Target, the bacterial endoribonuclease YoeB: MASFLSKQAKKDAKKIASSGLKSQAQTLLEILQTNPYQPPYEKLVGNLAGYYSRRINIQHRLVYEIHEQERIVRVLRMWTHYE

Starting design, a 94-residue minibinder: NKKKKRRKKIRKHKKKLAKLLKEMINDLANGKLPSALSKGIQLVAYAKKKGFLKYAKAIYDLVQKIFGDDDDDDDEDALKIYLIDLQDIADQIQ

Backbone model:
């Protein structure tokens, strides 16, 4: 599947790289291209129903949506600001 | 017993803050913008009054992004990202 980063996710990716987490984020992005349903992941609920997340580390998660018909994964965020 | 009673009060106030934030998130997700703004303002005031200054600042910054006249409103994903960020705060309170 093709993956695309939102405007915010591109900004987040720069912060991830400067935080020494580039390889962890790249691993997740490779998983999304191969199989965005490959465990482990979290299916979000409530007002975020339809979104998915994967841990980059204890603080940061990568949040994405899957467009099945277009075969696209959109990465919305990969930075969690609030400790 | 004063320490235990104080911790119980703080837990009660955090629970109320989280409930109000979930209500704001729901209004925003359903396009109820005047109601979401009103709840956002109430949340900031409540968090400040109860001494939750970290949460008050975080909510205030997001309210300014969501309802302000900033140039970031041309992002097609802006609402999705605001909902994710607000929910992150709600999760951190709990």
């Amino acid at each position: 599947m093709a993956s695309f980063l939102s405007k915010q996710a591109k900004k987040d990716a720069k912060k991830i790289a400067s935080s020494g987490l580039k390889s962890q984020a790249q691993t997740l992005l490779e998983i999304l291209q191969t199989n965005p349903y490959q465990p482990p992941y979290e299916k979000l609920v409530g007002n975020l129903a339809g979104y998915y997340s994967r841990r980059i580390n204890i603080q940061h998660r990568l949040v994405y949506e899957i467009h099945e018909q277009e075969r696209i994964v959109r990465v919305l965020r990969m930075w969690t600001h609030y400790e | 017993n004063k320490k235990k009673k104080r911790r119980k009060k703080i837990r009660k106030h955090k629970k109320k803050l989280a409930k109000l934030l979930k209500e704001m998130i729901n209004d925003l997700a359903n396009g109820k913008l005047p109601s979401a703004l009103s709840k956002g303002i109430q949340l900031v005031a409540y968090a400040k009054k109860k001494g939750f200054l970290k949460y008050a600042k975080a909510i205030y910054d997001l309210v300014q992004k969501i309802f302000g006249d900033d140039d970031d409103d041309d992002d097609e994903d802006a609402l999705k990202i605001y909902l994710i960020d607000l929910q992150d705060i709600a999760d951190q309170i709990q």

The site on YoeB consisted of strand residues R61, V63, E65, R74, L76 and R77, helical K7 and Q8, and loop residues S6, N47, L48, Y51, T80, Y82 and E83. The binder laid its fourth helix across this surface, with further contacts from the acidic loop before it and from helix 1. All structures and binding effects here were inferred by computation, not observed. Each mutant was compared with the parent sequence, meaning the best design up to that point.

The first mutant combined I81A and Q92V in helix 4. Binder I81 had rested against target Q8 and R77, and binder Q92 against target Y82. The pair ranked worse and was dropped. The mutant could not be placed reliably on the target, so neither substitution could be singled out.

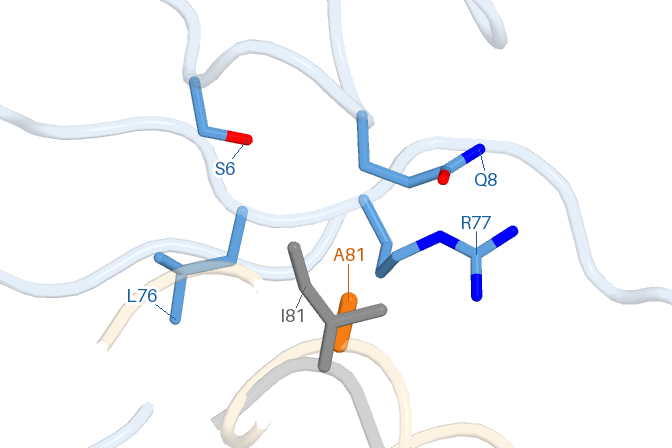
I81A with target S6, Q8, L76 and R77, showing the old side chain in gray, the new one in orange and target residues in blue. Each close-up shows one of several predicted models, with close polar atoms joined by dashes; the discussion ignores those that don't recur across predictions.

Q92V was then paired with F52L. Binder Q92 lay on target Y82, while F52, in a loop, had no lasting contact with YoeB. These substitutions were predicted to be harmless, though no improvement, and the parent sequence stayed. Valine still met Y82, and binder D72 gained a salt bridge to target K7. This tolerance suggested that I81A had been the trouble in the previous mutant.

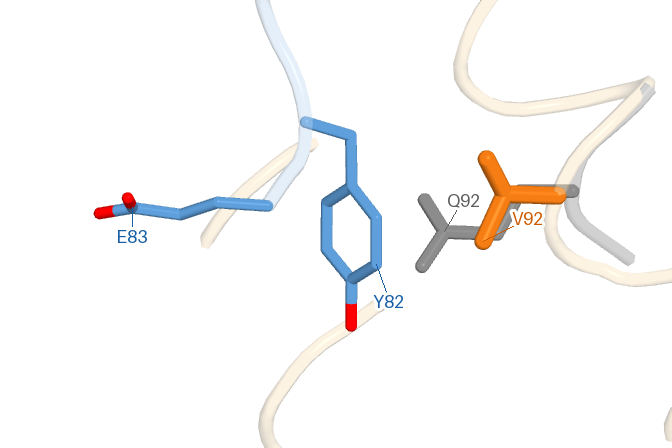
Q92V beside target Y82 and E83.

Next came A29G in helix 1 and L62V in helix 3. Binder A29 had sat against target N47, and L62 had no regular partner on the target. Predicted binding was diminished, and both were discarded. G29 only grazed N47 and V62 made no stable contact, although binder D72 paired with target K11. Glycine removes a methyl group, and both new residues favor helices less than the old ones, so either could have been responsible.

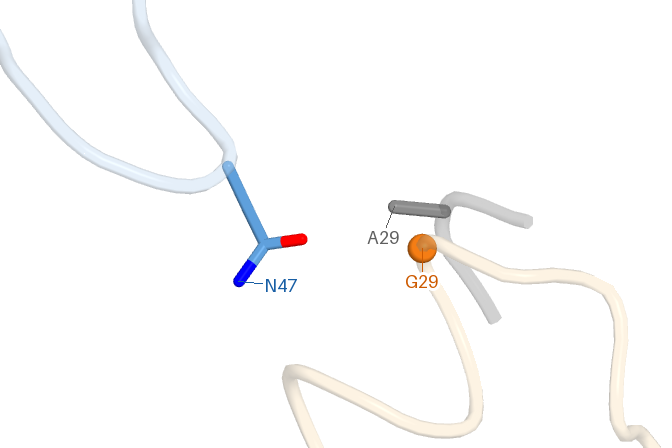
A29G beside target N47.

K9Y and K22Q replaced two helix 1 lysines, neither in sustained contact with the target. This mutant ranked better and became the parent sequence. Y9 stayed off the interface, Q22 brushed target N47, and binder D72 formed a salt bridge with target K7. Less positive charge may have suited a site rich in arginine, but the direct contacts explained little.

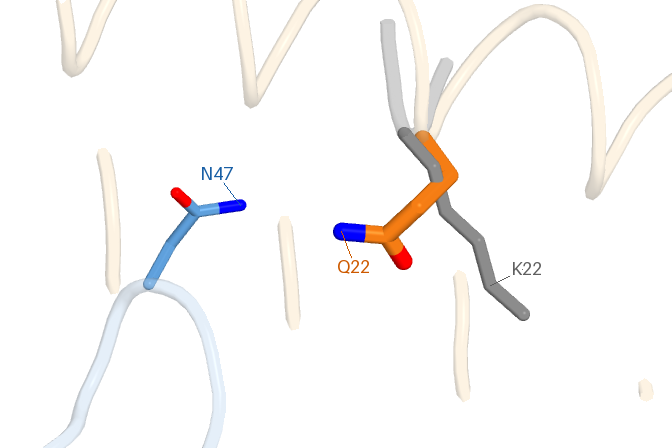
K22Q with target N47.

I81A was then tested alone. In the parent sequence, this binder isoleucine fitted against target Q8, L76 and R77. The substitution was predicted to be very harmful and was rejected. Alanine still touched Q8 and R77 but no longer reached L76. Binder D77 and K80 gained packing against target R74 and E65, respectively, but the binder lost its A29 contact with target N47 and its D72 and E76 salt bridges. The bulk of isoleucine probably helped seat the whole helix.

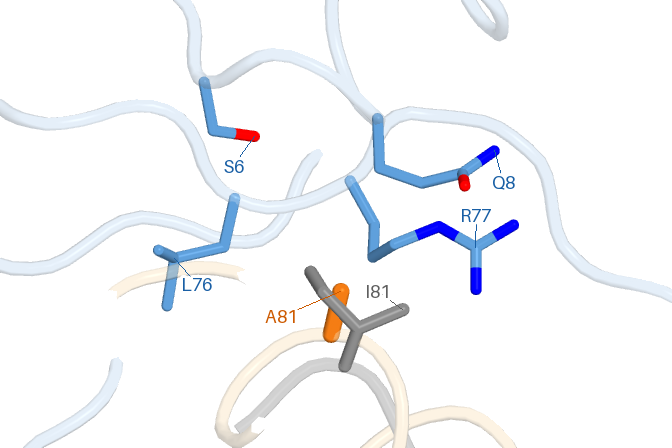
I81A among target S6, Q8, L76 and R77.

Another mutant joined A29I with K80Y. Binder A29 had touched target N47, while K80 in helix 4 lay along target Y51 and L76 and formed a salt bridge with target E65. It ranked far worse and was set aside. No dependable binding arrangement emerged. Tyrosine could not replace the lysine's charge, and isoleucine may have crowded N47, but the two effects were not separated.

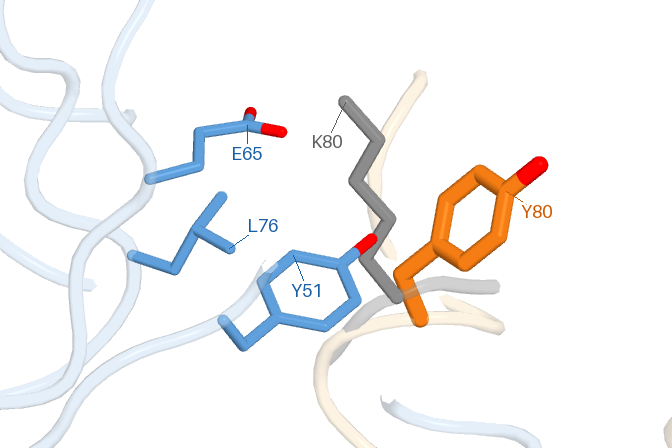
K80Y with target Y51, E65 and L76.

D88L changed a helix 4 aspartate that had formed a salt bridge with target R61 and leaned on target T80. It was predicted to diminish binding sharply, so the aspartate stayed. Leucine merely skimmed target L44, R61, V63, T80 and Y82. Binder I25 also left target N47, and the salt bridges from binder D72 and E76 disappeared. Leucine apparently gave up an ion pair without packing closely enough to compensate.

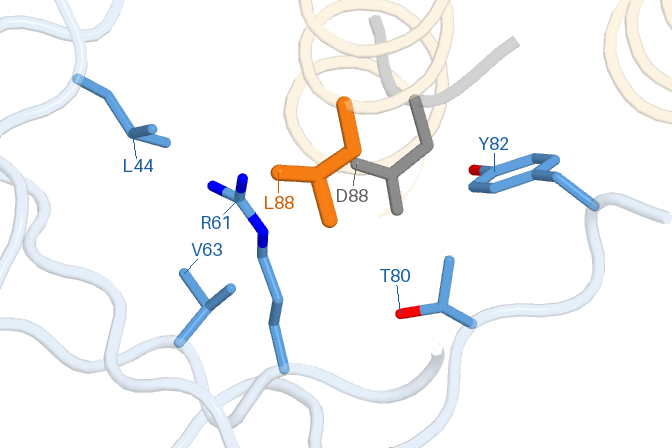
D88L with target L44, R61, V63, T80 and Y82.

E76D and D91N followed. Binder E76, in the acidic loop, had a salt bridge to target R74, and D91 in helix 4 lightly touched target R61. Together they were predicted to be harmful and were not kept. Neither new residue held a target contact, and binder D72 lost target K7. Aspartate, one methylene shorter than glutamate, may have fallen short of R74, although the charge removed at 91 could also have mattered.

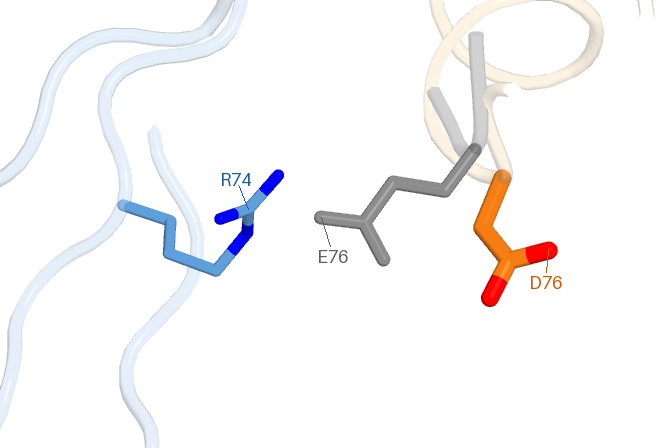
E76D and target R74.

E76G, on its own, removed the binder side chain that had paired with target R74. This ranked worse, leaving the parent sequence unchanged. Glycine made no lasting contact, and binder D77 came away from target S6. Binder D74 gained a salt bridge to target K7, and binder D75 a hydrogen bond to the K7 backbone, but these seemed a poor exchange. Both variants at 76 pointed to a need for an acid long enough to reach R74.

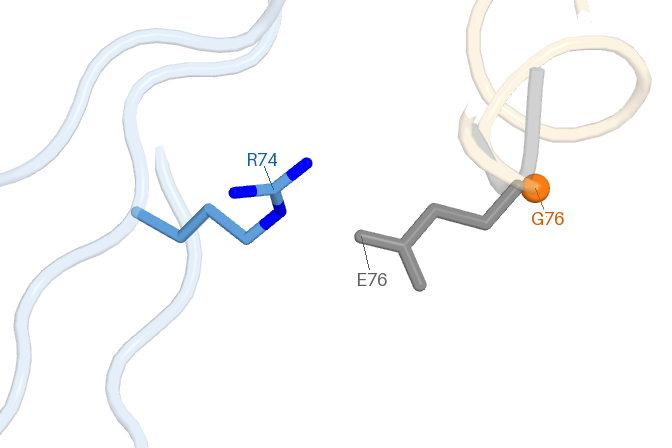
E76G and target R74.

L62E and L83P altered two binder leucines at the rim of the interface, where L62 had grazed target Y82 and L83 had grazed target L48. The combination was predicted to be severely harmful and was abandoned. Its position on YoeB was uncertain. Such light contacts hardly explained the result. More plausibly, proline disrupted helix 4, or a charge at 62 disturbed the binder's own packing.

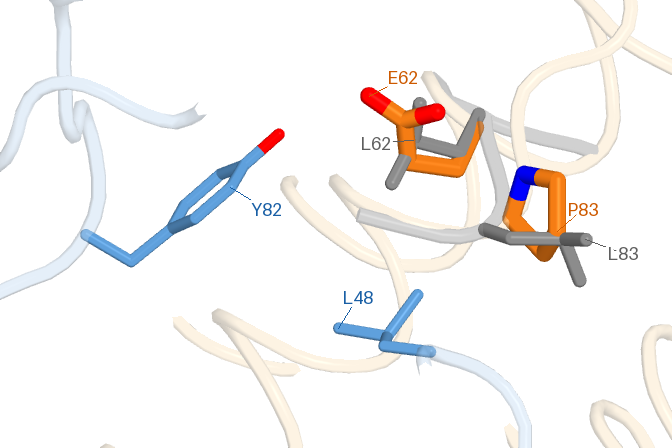
L83P and L62E, overlaid on the earlier design's pose, with target L48 and Y82.

D77H and Q87E both fell in helix 4. Binder D77 had touched target S6 and paired with target R74, despite lying near the like charge of target E65. Binder Q87 had rested on target L48. The mutant ranked much worse and went no further. It had no trustworthy placement on the target. Losing an acid beside R74 could have been costly, as could adding one beside nonpolar L48.

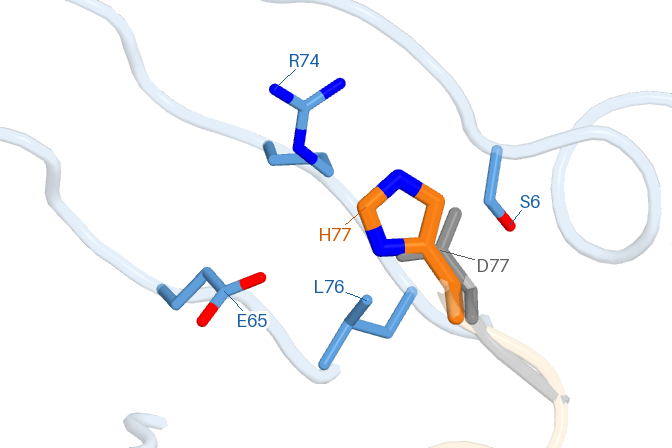
D77H with target S6, E65, R74 and L76.

I25Q changed a helix 1 isoleucine that had lain against target N47. It was predicted to boost binding and entered the parent sequence. Glutamine kept the packing and added a hydrogen bond to N47. An amide can donate and accept hydrogen bonds, which probably made it a better partner for asparagine than a hydrocarbon was. The gain came even though binder K65 now lay near the like charge of target R77.

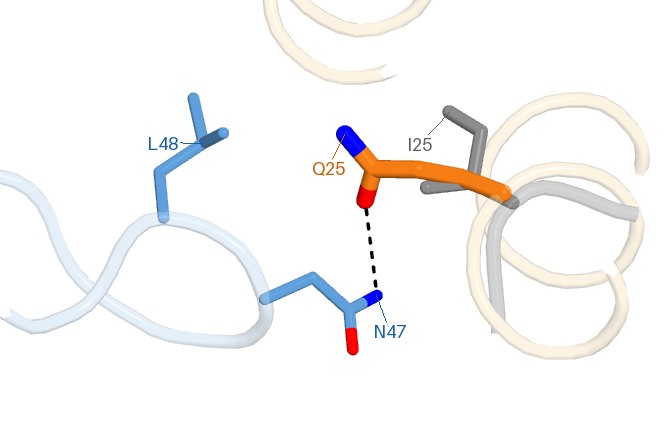
I25Q with target N47 and L48.

L83D and I84V changed neighbors in helix 4. Binder L83 had brushed target N47 and L48, while I84 sat against target V63, L76 and R77. Predicted binding fell steeply, and neither was retained. The complex could not be modelled with confidence. Valine may have underfilled the nonpolar patch, or aspartate may have unsettled the helix. Both variants tried at 83 were poor helix formers, but neither was tested alone.

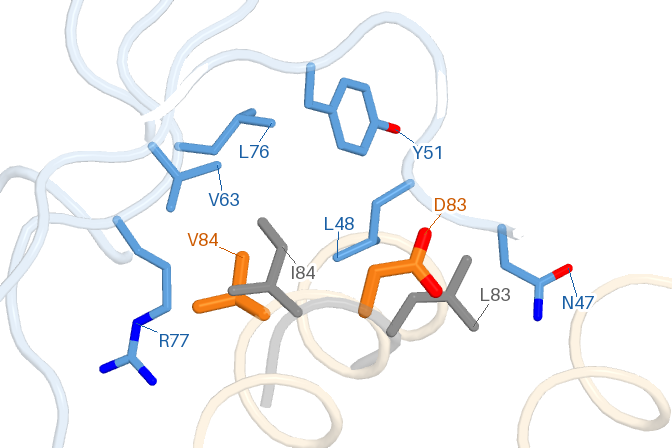
I84V and L83D, superimposed on the earlier design's pose, with target N47, L48, Y51, V63, L76 and R77.

L43I exchanged a helix 2 residue that had no persistent target contact. It ranked about level with the parent sequence and was not adopted. Isoleucine also stayed clear of YoeB. Binder Q92 gained a hydrogen bond to the backbone of target Y82, while binder K54 lost contact with target E83. A conservative swap away from the site seemed to matter little.

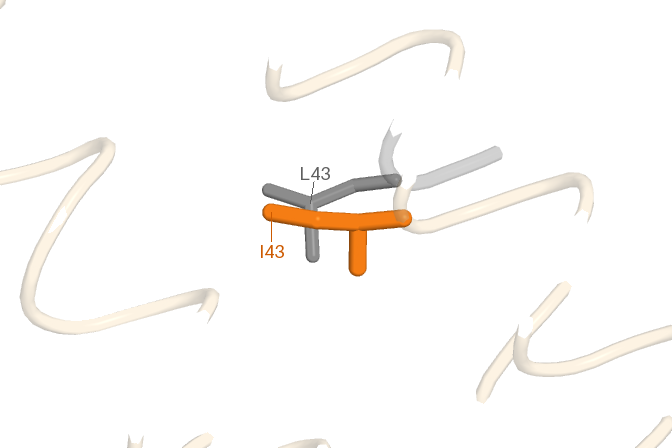
L43I, with no target residue near enough to be drawn.

L37K was combined with Q92M. Binder L37, in helix 2, had no regular target contact, and Q92 lay on target Y82. The pair was predicted to be helpful and gave the new parent sequence. K37 remained off the interface, while M92 reached both Y82 and target E83, and binder K54 left E83. Methionine's long, flexible side chain suits an aromatic ring and offered a plausible explanation, although a contribution from K37 could not be excluded.

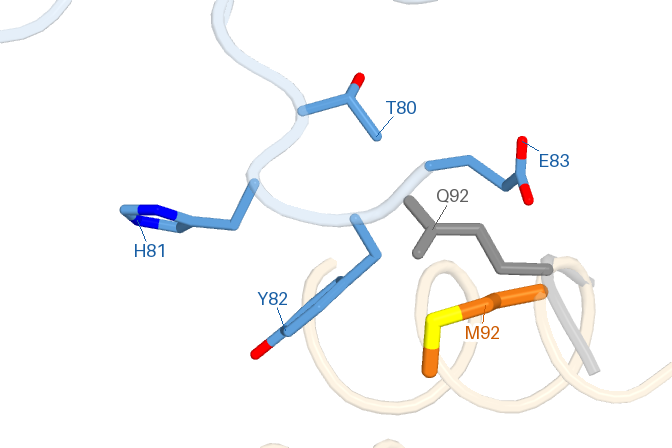
Q92M with target T80, H81, Y82 and E83.

I81Y and D88E enlarged two helix 4 residues. Binder I81 had contacted target Q8, L76 and R77, while D88 paired with target R61 and touched target T80 and Y82. This mutant ranked worse and was dropped. Tyrosine kept the isoleucine's partners, packed against target S6, and hydrogen-bonded to S6 and the backbone of target K7 and Q8. Glutamate kept T80 and hydrogen-bonded to the backbone of target H81, but lost R61 and Y82. Those losses may have outweighed the new bonds, or tyrosine may have fitted less comfortably than its contacts suggested.

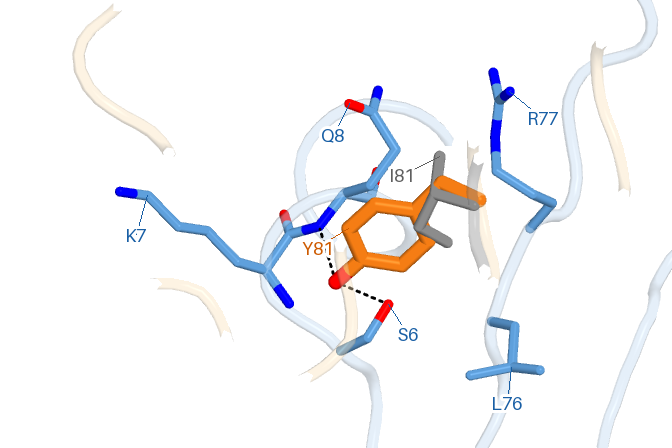
I81Y with target S6, K7, Q8, L76 and R77.

D88F put an aromatic ring in place of the binder aspartate that met target R61, T80 and Y82. It was predicted to be harmless but brought no gain, so D88 remained. Phenylalanine packed against all of these and target V63, while binder D91 took over the salt bridge to R61. Broad packing and a replacement ion pair probably made up for the missing aspartate, a compensation that leucine had not achieved.

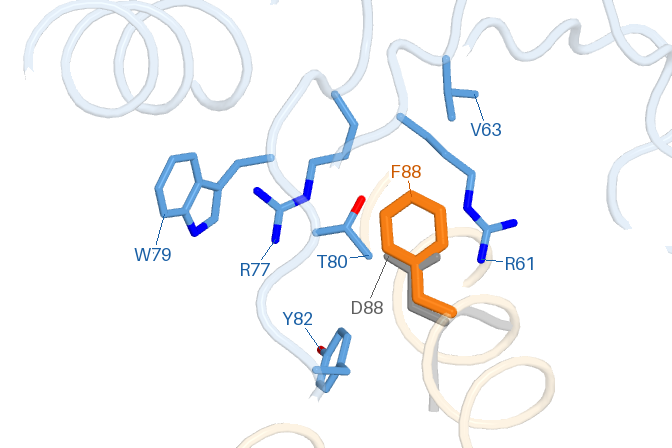
D88F with target R61, V63, R77, W79, T80 and Y82.

The best design overall carried K9Y, K22Q, I25Q, L37K and Q92M. It ranked far better than the starting design, and its interface was predicted with confidence.

Final sequence: NKKKKRRKYIRKHKKKLAKLLQEMQNDLANGKLPSAKSKGIQLVAYAKKKGFLKYAKAIYDLVQKIFGDDDDDDDEDALKIYLIDLQDIADMIQ

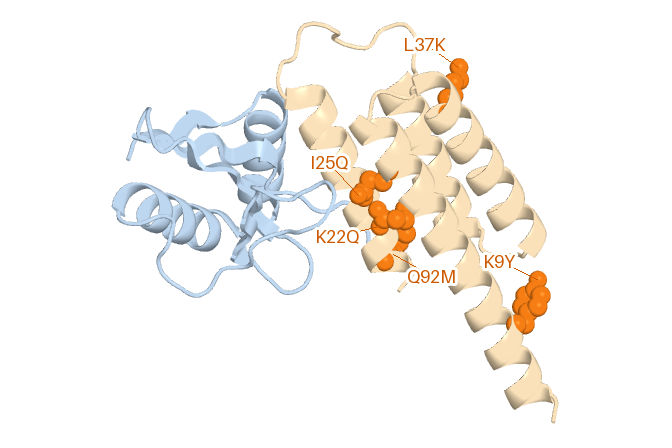
The final complex, with the target in pale blue, the binder in pale orange and side chains that differ from the start as orange spheres.

The predictions favored an intact helix 4 with nonpolar side chains at its center, namely binder I81 and I84 over the surface formed by target Q8, V63, L76 and R77. The evidence was firmest at 81, where alanine alone was very costly. Around this center they favored complementary charges: binder E76 and D77 for target R74, binder D85 for target R77, binder K80 for target E65, and an acid for target R61, supplied by binder D88 or, alongside F88, by D91. Of these, only 76 and 88 were varied alone, and D85 was never changed.

At the edges, the predictions favored a hydrogen-bonding amide at binder 25 facing target N47 and, more tentatively, a small alanine at 29 and methionine at 92 against target Y82 and E83. They argued against shrinking the central hydrophobic residues, shortening or removing the acid at 76, leaving target R61 without a partner, and putting poor helix formers at 83.